Side-chain swaps in a minibinder against a bacterial flavodoxin-like protein

Target, a bacterial flavodoxin-like protein: MTMQTTIVYAHPYEGSLNHAILERLVATLEAKGHPVTVLDLYADQFNPVLSAADLAVYGEGKTTDSQVERYVQILDQTEQIIFIYPIWWYDMPAIMRGFLDKVLLPKSAFETENQRLLASRQVRKTYIFTTSAASTEDLEQVFGDPIRGTTMAGTFKDVGFLNPIWYNLGGIGHISQEEIDVYLATLSSRV

Starting binder: MDEELIKEVEEIFSKYPLASKMKTLLKLMKMLAQDQGKSLSEVVDDDEDLEFLLRQMKDPESATEEDFKRAFEIFKKNIKNFKYNKNQQ

Folding the sequences together gives this model.
Amino acid sequence: MTMQTTIVYAHPYEGSLNHAILERLVATLEAKGHPVTVLDLYADQFNPVLSAADLAVYGEGKTTDSQVERYVQILDQTEQIIFIYPIWWYDMPAIMRGFLDKVLLPKSAFETENQRLLASRQVRKTYIFTTSAASTEDLEQVFGDPIRGTTMAGTFKDVGFLNPIWYNLGGIGHISQEEIDVYLATLSSRV
Amino acid sequence: MDEELIKEVEEIFSKYPLASKMKTLLKLMKMLAQDQGKSLSEVVDDDEDLEFLLRQMKDPESATEEDFKRAFEIFKKNIKNFKYNKNQQ
């Protein structure tokens, strides 16, 4: 079954491993017939700062940032969503945090009823592809499993990014090009 | 689908020297098992195959071409155990 797919991608360099993951995933998804839209936060020069003016209208589900308006419209049509970013300081980079801060607006992303937060969207599949210098095992067992514990269990649940799966390529700086090549080959089986 | 992944991985290994292939293959199998929250013992069905792989992990750089071929056959034999479960799709 084909799904309208949105990829939220954050890395500043075309030569990065995150970019290689993006390219492989786009090729795989398109070969399977999925329509793909890529939100390349760095290339779009996305402003991650939630301003005082943005806060003044946030509760109304509004924004002063036209790029946010564009991203909201794309998310409204999204059936599956993929996040691709490096883990910097054990979590997402600032530009991706800004995406969550600014784009997940009341009404379009969630509503409050009877003191409960209810998702406004039902995005059927959610993937998070990350890279890290730390091993995946250490992120899970030593550093508190932050991707699962906060991003997936909190944010994604609240806004209807359903059935999230986290795939991390750890040990960056110590793994070989051969190991990277075989990892990239496996991506066709993961989506 | 399984055949396409196997062919791609096999071609990647053809580009690299024997000295690194065993180590990389063993790491790939562990990574794929870990993606499902499993150990190698939970994805490799045959006990003799598992014992062979565990021995290779102690010194993968000394593996012969025949050792690598055997390890790759174990990977192929168990490929379905390394795949994501259906509720992830």
């Amino acid at each position: 079954m084909t799904m309208q797919t949105t990829i939220v991608y954050a890395h500043p360099y075309e030569g990065s491993l995150n970019h290689a993951i993006l390219e492989r995933l786009v090729a795989t998804l398109e070969a399977k017939g999925h329509p793909v839209t890529v939100l390349d936060l760095y290339a779009d020069q996305f402003n991650p700062v939630l301003s005082a003016a943005d806060l003044a209208v946030y509760g109304e589900g509004k924004t002063t940032d036209s790029q946010v308006e564009r991203y909201v419209q794309i998310l409204d049509q999204t059936e599956q969503i993929i996040f691709i970013y490096p883990i910097w300081w054990y979590d997402m980079p600032a530009i991706m945090r800004g995406f969550l801060d600014k784009v997940l607006l009341p009404k379009s992303a969630f509503e409050t009823e009877n003191q409960r937060l209810l998702a406004s969207r039902q995005v059927r599949k959610t993937y998070i592809f990350t890279t890290s210098a730390a091993s995946t095992e250490d992120l899970e067992q030593v550093f508190g499993d932050p991707i699962r514990g906060t991003t997936m269990a909190g944010t994604f649940k609240d806004v209807g990014f359903l059935n999230p799966i986290w795939y991390n390529l750890g040990g960056i700086g110590h793994i070989s090009q051969e190991e990277i090549d075989v990892y990239l080959a496996t991506l066709s089986s993961r989506v | 689908m399984d055949e396409e992944l196997i062919k791609e991985v096999e071609e990647i290994f053809s580009k690299y020297p024997l000295a690194s292939k065993m180590k990389t293959l063993l790491k790939l199998m562990k990574m794929l098992a870990q993606d499902q929250g499993k150990s190698l013992s939970e994805v490799v069905d045959d006990d003799e195959d598992l014992e062979f792989l565990l021995r290779q992990m102690k010194d993968p750089e000394s593996a012969t071409e025949e050792d690598f071929k055997r390890a790759f056959e174990i990977f192929k034999k168990n490929i379905k155990n390394f795949k994501y479960n259906k509720n992830q799709q």

All structures here are modelled, and every effect on binding is a prediction drawn from them, not a measurement.

1. What does Q34R, in the binder's second helix, do to the starting design? Prediction: Computed binding goes up. Gln34 has no lasting contact with the target, whereas Arg34 lies against target Thr136 and Glu137 and forms salt bridges with Glu137 and Glu140. A long, positive side chain appears to suit this acidic patch. This design becomes the template, the best so far, on which further swaps are made and judged.

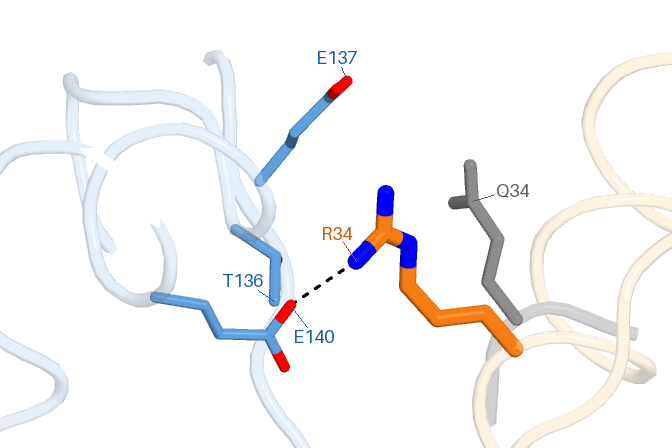
Q34R beside target Thr136, Glu137 and Glu140, with the old side chain gray, the new one orange and target residues blue. In every panel, a dashed line is a polar contact in that particular model; the description keeps to bonds found in a majority of the models.

2. How does M31L, in the same helix, fare? Prediction: It comes out behind, and the template keeps Met31. Both side chains rest on target Tyr183, so the contacts do not explain the loss. Flexible, unbranched methionine may simply fit the ring better.

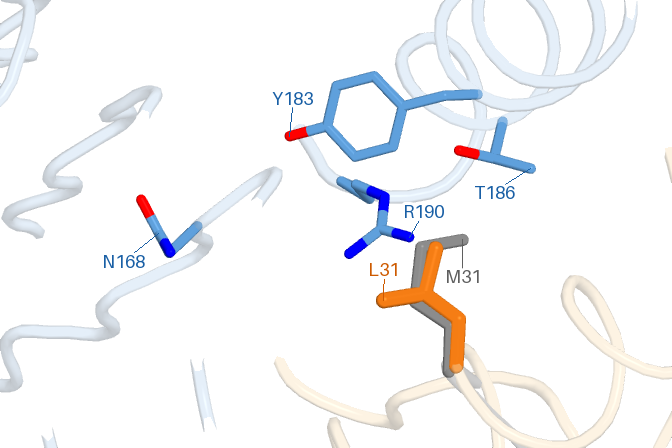
M31L near target Tyr183, Thr186 and Arg190.

3. What follows from D35K, a turn further along? Prediction: Computed binding drops sharply, so Asp35 stays. The aspartate lies against target Tyr167 and forms a salt bridge with Arg190, while the lysine design cannot be placed reliably on the target. Reversing the charge probably turns attraction to Arg190 into repulsion.

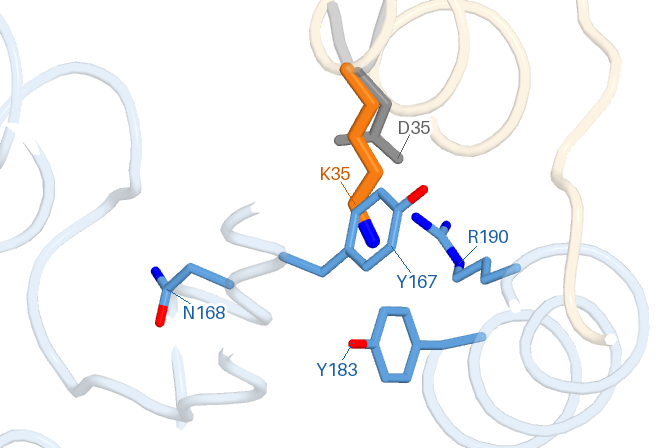
D35K overlaid on the template's pose, near target Tyr167 and Arg190.

4. What happens with L5H/Q88W, near opposite ends of the binder? Prediction: The calculation strongly disfavors the pair, and neither swap is kept. In the template, Leu5 of the first helix touches target Thr186, and loop residue Gln88 has no stable partner. The new design has no dependable binding pose. Either a more polar residue at 5 or a bulky ring at 88 could be responsible.

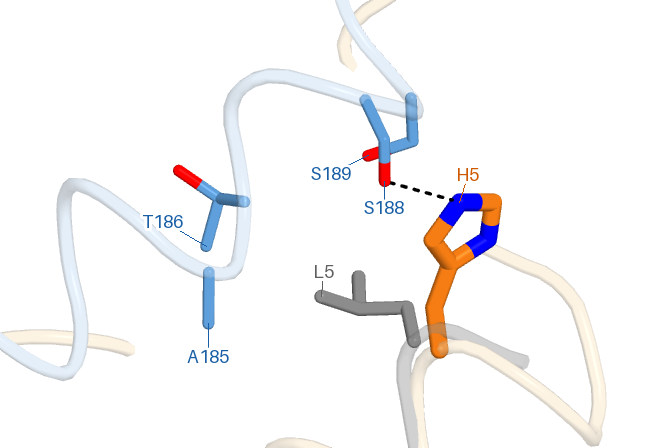
L5H near target Ala185, Thr186 and Ser189.

5. How does K27R/L28M, in the second helix, compare with the template? Prediction: Computed binding goes down, and both swaps are dropped. Arg27 preserves the salt bridge to target Glu179 but loses the packing that Lys27 makes there. Met28 touches target Val182, as Leu28 does, and also reaches Thr186. That added contact does not rescue the pair, and the cost cannot be assigned to either swap.

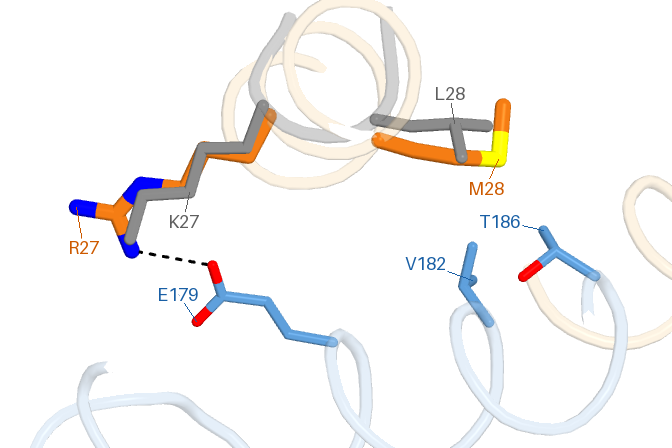
K27R/L28M with target Glu179, Val182 and Thr186.

6. What is the effect of D35T? Prediction: The predicted loss is large, and the template stands. With threonine, the model finds no trustworthy placement for the binder. Since a neutral residue fares badly here as well as a positive one, repulsion is unlikely to be the whole story. The pairing of Asp35 with target Arg190 seems important in itself.

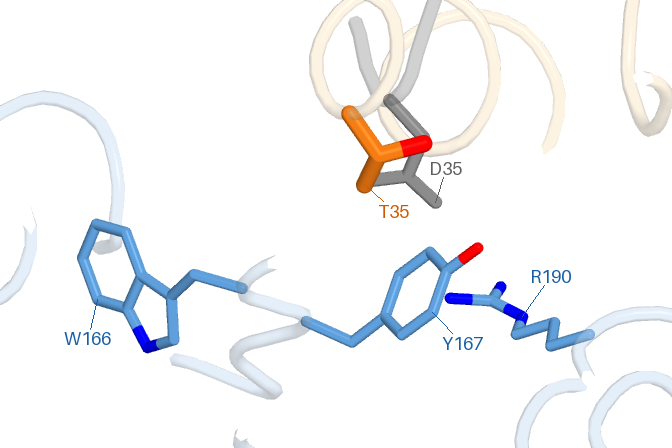
D35T near target Trp166, Tyr167 and Arg190.

7. Where does N85K, in the binder's C-terminal loop, land? Prediction: Computed binding is about the same, and the swap is not adopted. Asn85 only grazes target Ile165 and Tyr167, and Lys85 makes no persistent contact, so there is apparently little to lose.

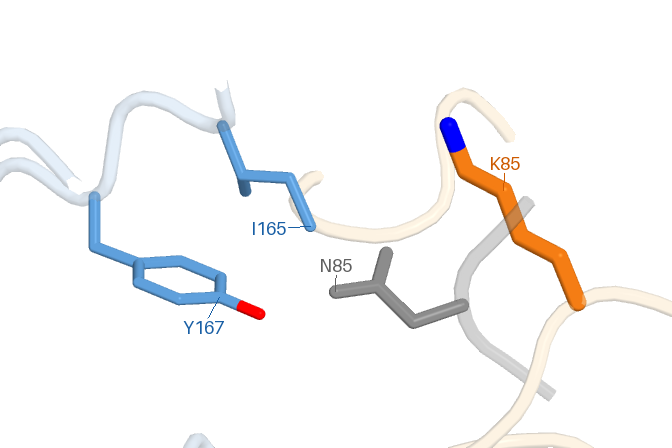
N85K near target Ile165 and Tyr167.

8. What comes of Y16A/L28I? Prediction: This design finishes far behind and is set aside. Tyr16, in the loop after the first helix, rests on target Glu178 and hydrogen-bonds to Asp181. Ala16 retains only the Glu178 contact, and binder Ser20 and Thr24 lose their hydrogen bonds to that glutamate. Ile28 touches target Glu179 as well as Val182, and the first helix gains some packing. The lost hydrogen bonds plausibly outweigh these additions, though neither swap is tested alone.

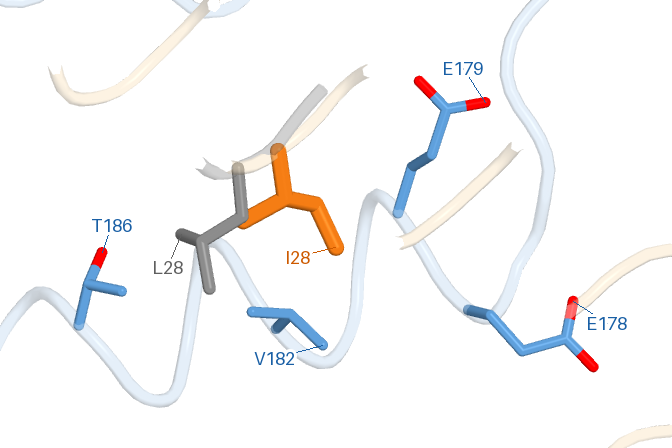
L28I among target Glu178, Glu179, Val182 and Thr186.

9. What about Y16Q? Prediction: Computed binding falls steeply, so Tyr16 remains. Gln16 still meets target Glu178, but the hydrogen bond to Asp181 is gone. Glutamine can donate hydrogen bonds, yet it probably lacks the reach and rigidity of tyrosine.

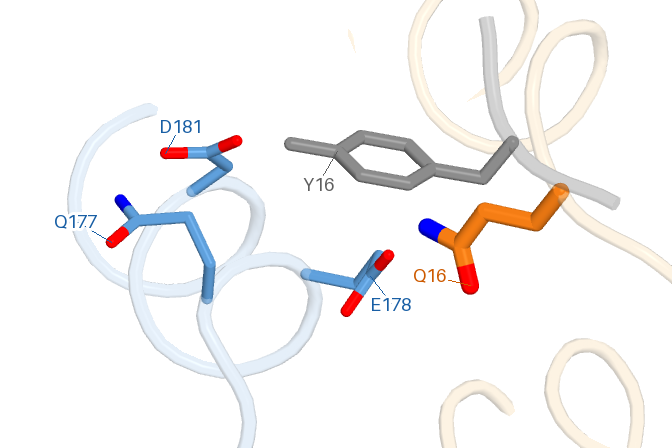
Y16Q beside target Gln177, Glu178 and Asp181.

10. How does the calculation treat I12V, in the first helix? Prediction: It is favored and becomes the template. Valine, a carbon smaller, sits against target Asp181 and Val182 just as isoleucine does. Nearby, binder Leu5 gains contact with target Ser189, binder Glu8 trades packing on Ala185 for a hydrogen bond to Ser188, and binder Phe13 leaves Glu178. The helix may be settling a little differently.

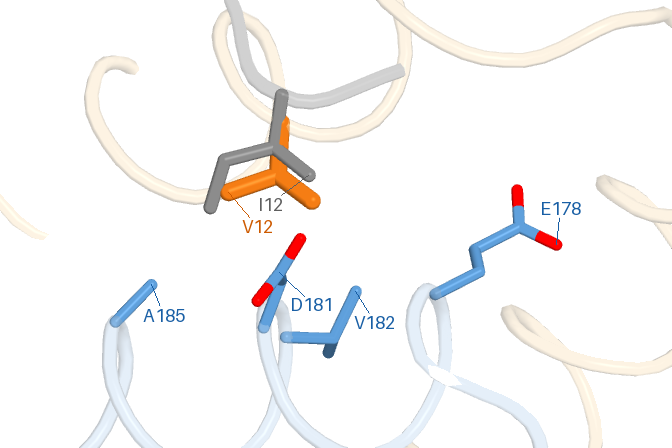
I12V facing target Asp181, Val182 and Ala185.

11. What does V9L, a turn earlier, bring? Prediction: It brings a predicted gain, and Leu9 joins the template. Val9 just brushes target Ala185, while Leu9 lightly touches both Val182 and Ala185. The longer side chain may fill this nonpolar gap better, although such faint contacts are thin evidence.

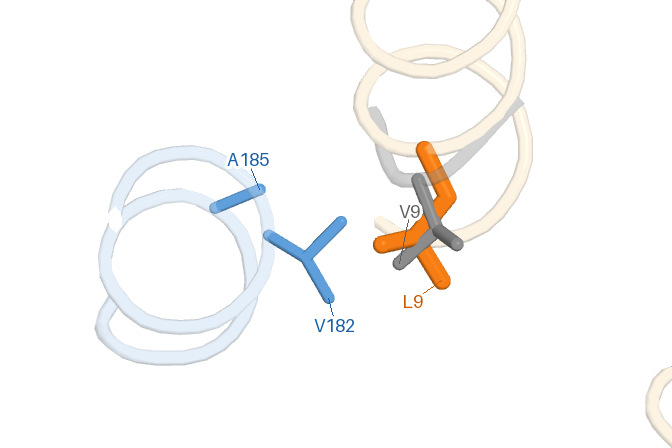
V9L near target Val182 and Ala185.

12. How does Y84L, in the terminal loop, turn out? Prediction: It is roughly level with the template, which keeps Tyr84. The tyrosine lies against target Ile165 and Tyr167, whereas leucine only skims Tyr167. This packing therefore seems to contribute little.

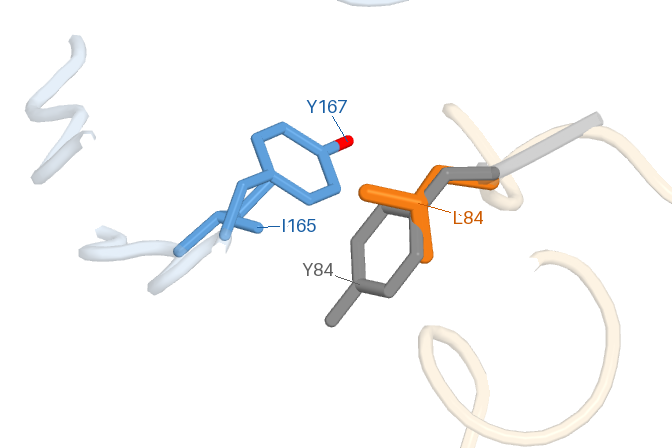
Y84L beside target Ile165 and Tyr167.

13. What results from V12I/K83L? Prediction: The pair comes out ahead and is the new template. The restored Ile12 keeps the contacts with target Asp181 and Val182. In the fourth helix, Leu83 settles against target Ser189, which Lys83 hardly reaches. Binder Leu5 and Glu8 regain target Ala185, giving up the Thr186 contact and the Ser188 hydrogen bond respectively. Since valine was favored at 12 earlier, Leu83 is a plausible source of the gain, but no design isolates it.

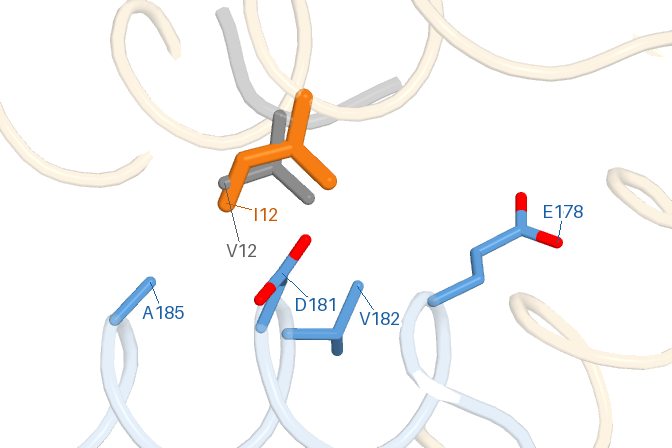
V12I facing target Asp181, Val182 and Ala185.

14. What does Y84K do? Prediction: Computed binding hardly moves, and the template is unchanged. Tyr84 now only brushes target Ser189, and Lys84 finds no regular partner, again suggesting a position at the margin of the interface.

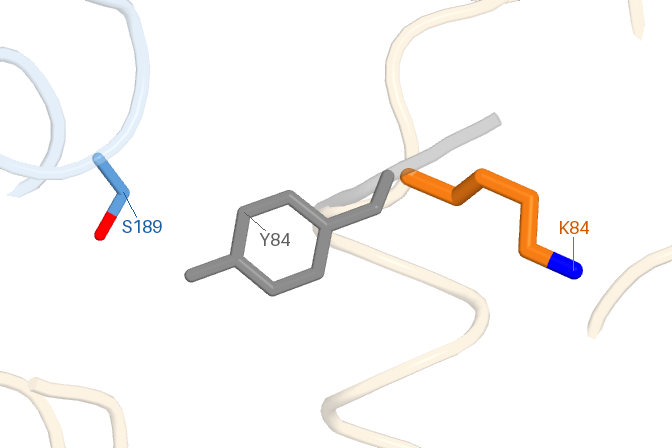
Y84K near target Ser189.

15. How does Y16I compare? Prediction: The calculation disfavors it, and Tyr16 is retained. Ile16 rests on target Glu178, but its side chain cannot hydrogen-bond to Asp181. Binder Ser20 and Thr24 also lose their hydrogen bonds to Glu178, and Thr24 leaves target Val182, though binder Arg34 picks up Thr136. Every replacement tried at 16 loses the Asp181 bond, making that a likely shared cause.

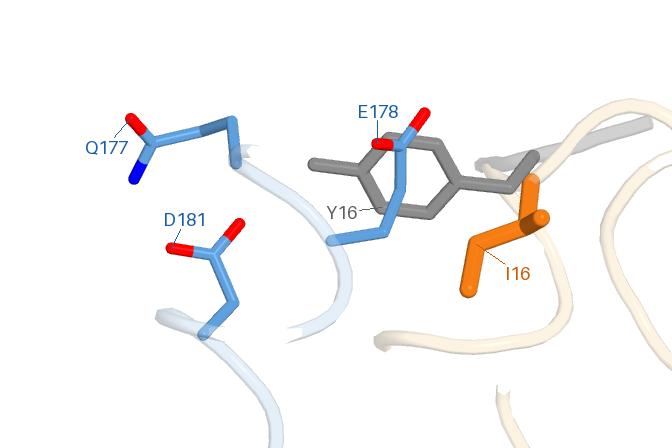
Y16I beside target Gln177, Glu178 and Asp181.

16. What is the outcome of F13H, in the first helix? Prediction: There is no clear change, so Phe13 stays. Phenylalanine packs against target Val182, while histidine makes only glancing contact with Glu178 and Val182. Other binder residues around Val182 may cover it well enough.

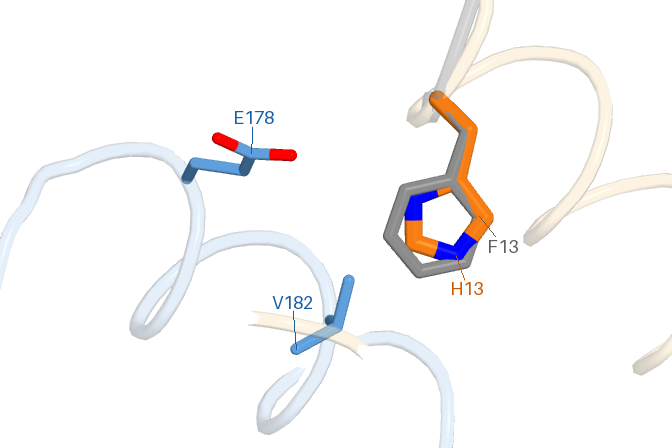
F13H near target Glu178 and Val182.

17. Where does T24I, in the second helix, leave the design? Prediction: It falls far behind, and the swap is rejected. Like Thr24, Ile24 contacts target Glu178, Glu179 and Val182, but it has no hydroxyl to hydrogen-bond to Glu178. Binder Ser20 loses its bond to that residue too. Packing alone apparently cannot compensate for depriving the carboxylate of these partners.

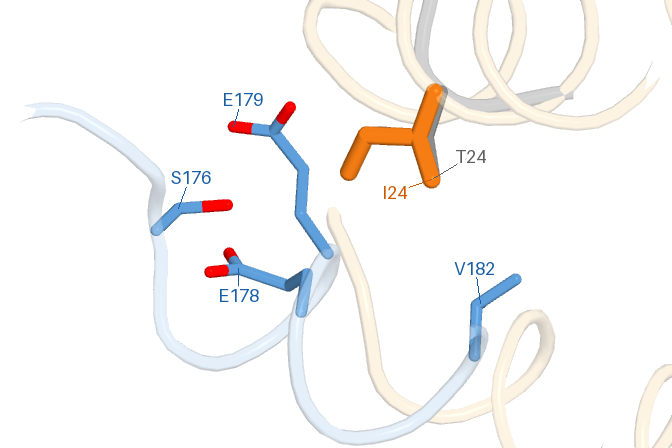
T24I among target Glu178, Glu179 and Val182.

18. What happens with L50V/Y84K? Prediction: Computed binding holds about steady, and neither swap is carried forward. Position 50, in the third helix, has no lasting target contact with either side chain, and Lys84 gives up the tyrosine's faint touch on target Ser189. Binder Asn87 gains packing on target Ile165 and a hydrogen bond to the Asn163 backbone, without evident benefit.

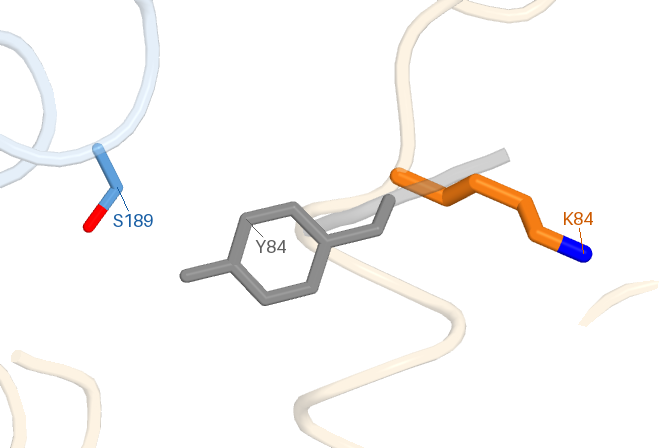
Y84K beside target Ser189.

The best design overall is design 13, which differs from the start by V9L/Q34R/K83L. It comes out far ahead of the start in the prediction, and its interface is modelled with confidence.

Its sequence: MDEELIKELEEIFSKYPLASKMKTLLKLMKMLARDQGKSLSEVVDDDEDLEFLLRQMKDPESATEEDFKRAFEIFKKNIKNFLYNKNQQ

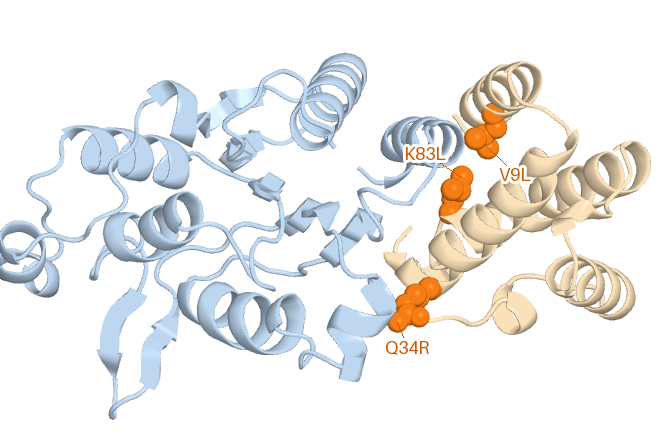
The whole complex, with the target pale blue, the binder pale orange and the V9L/Q34R/K83L side chains as orange spheres.

For this target, the predictions favor a nonpolar patch bordered by well-matched polar groups. The polar positions appear to carry much of the interface: binder Tyr16 reaches target Asp181, the small hydroxyl side chains of binder Ser20 and Thr24 bond to target Glu178, and acidic binder Asp35 pairs with target Arg190. Positive side chains suit the other acidic sites, with binder Lys27 at target Glu179 and binder Arg34 by Glu137 and Glu140.

For packing, the favored design places aliphatic Leu9, Ile12 and Leu28 around target Val182, with valine also workable at 12. Binder Leu5 covers target Ala185, Met31 rests on target Tyr183, and Leu83 meets target Ser189. Binder positions 13, 50, 84 and 85 tolerate the swaps tried. The calculations argue most strongly against replacing Asp35 or Tyr16 or removing the hydroxyl at 24, and against the pair L5H/Q88W. They also disfavor M31L and K27R/L28M, conservative as those swaps look.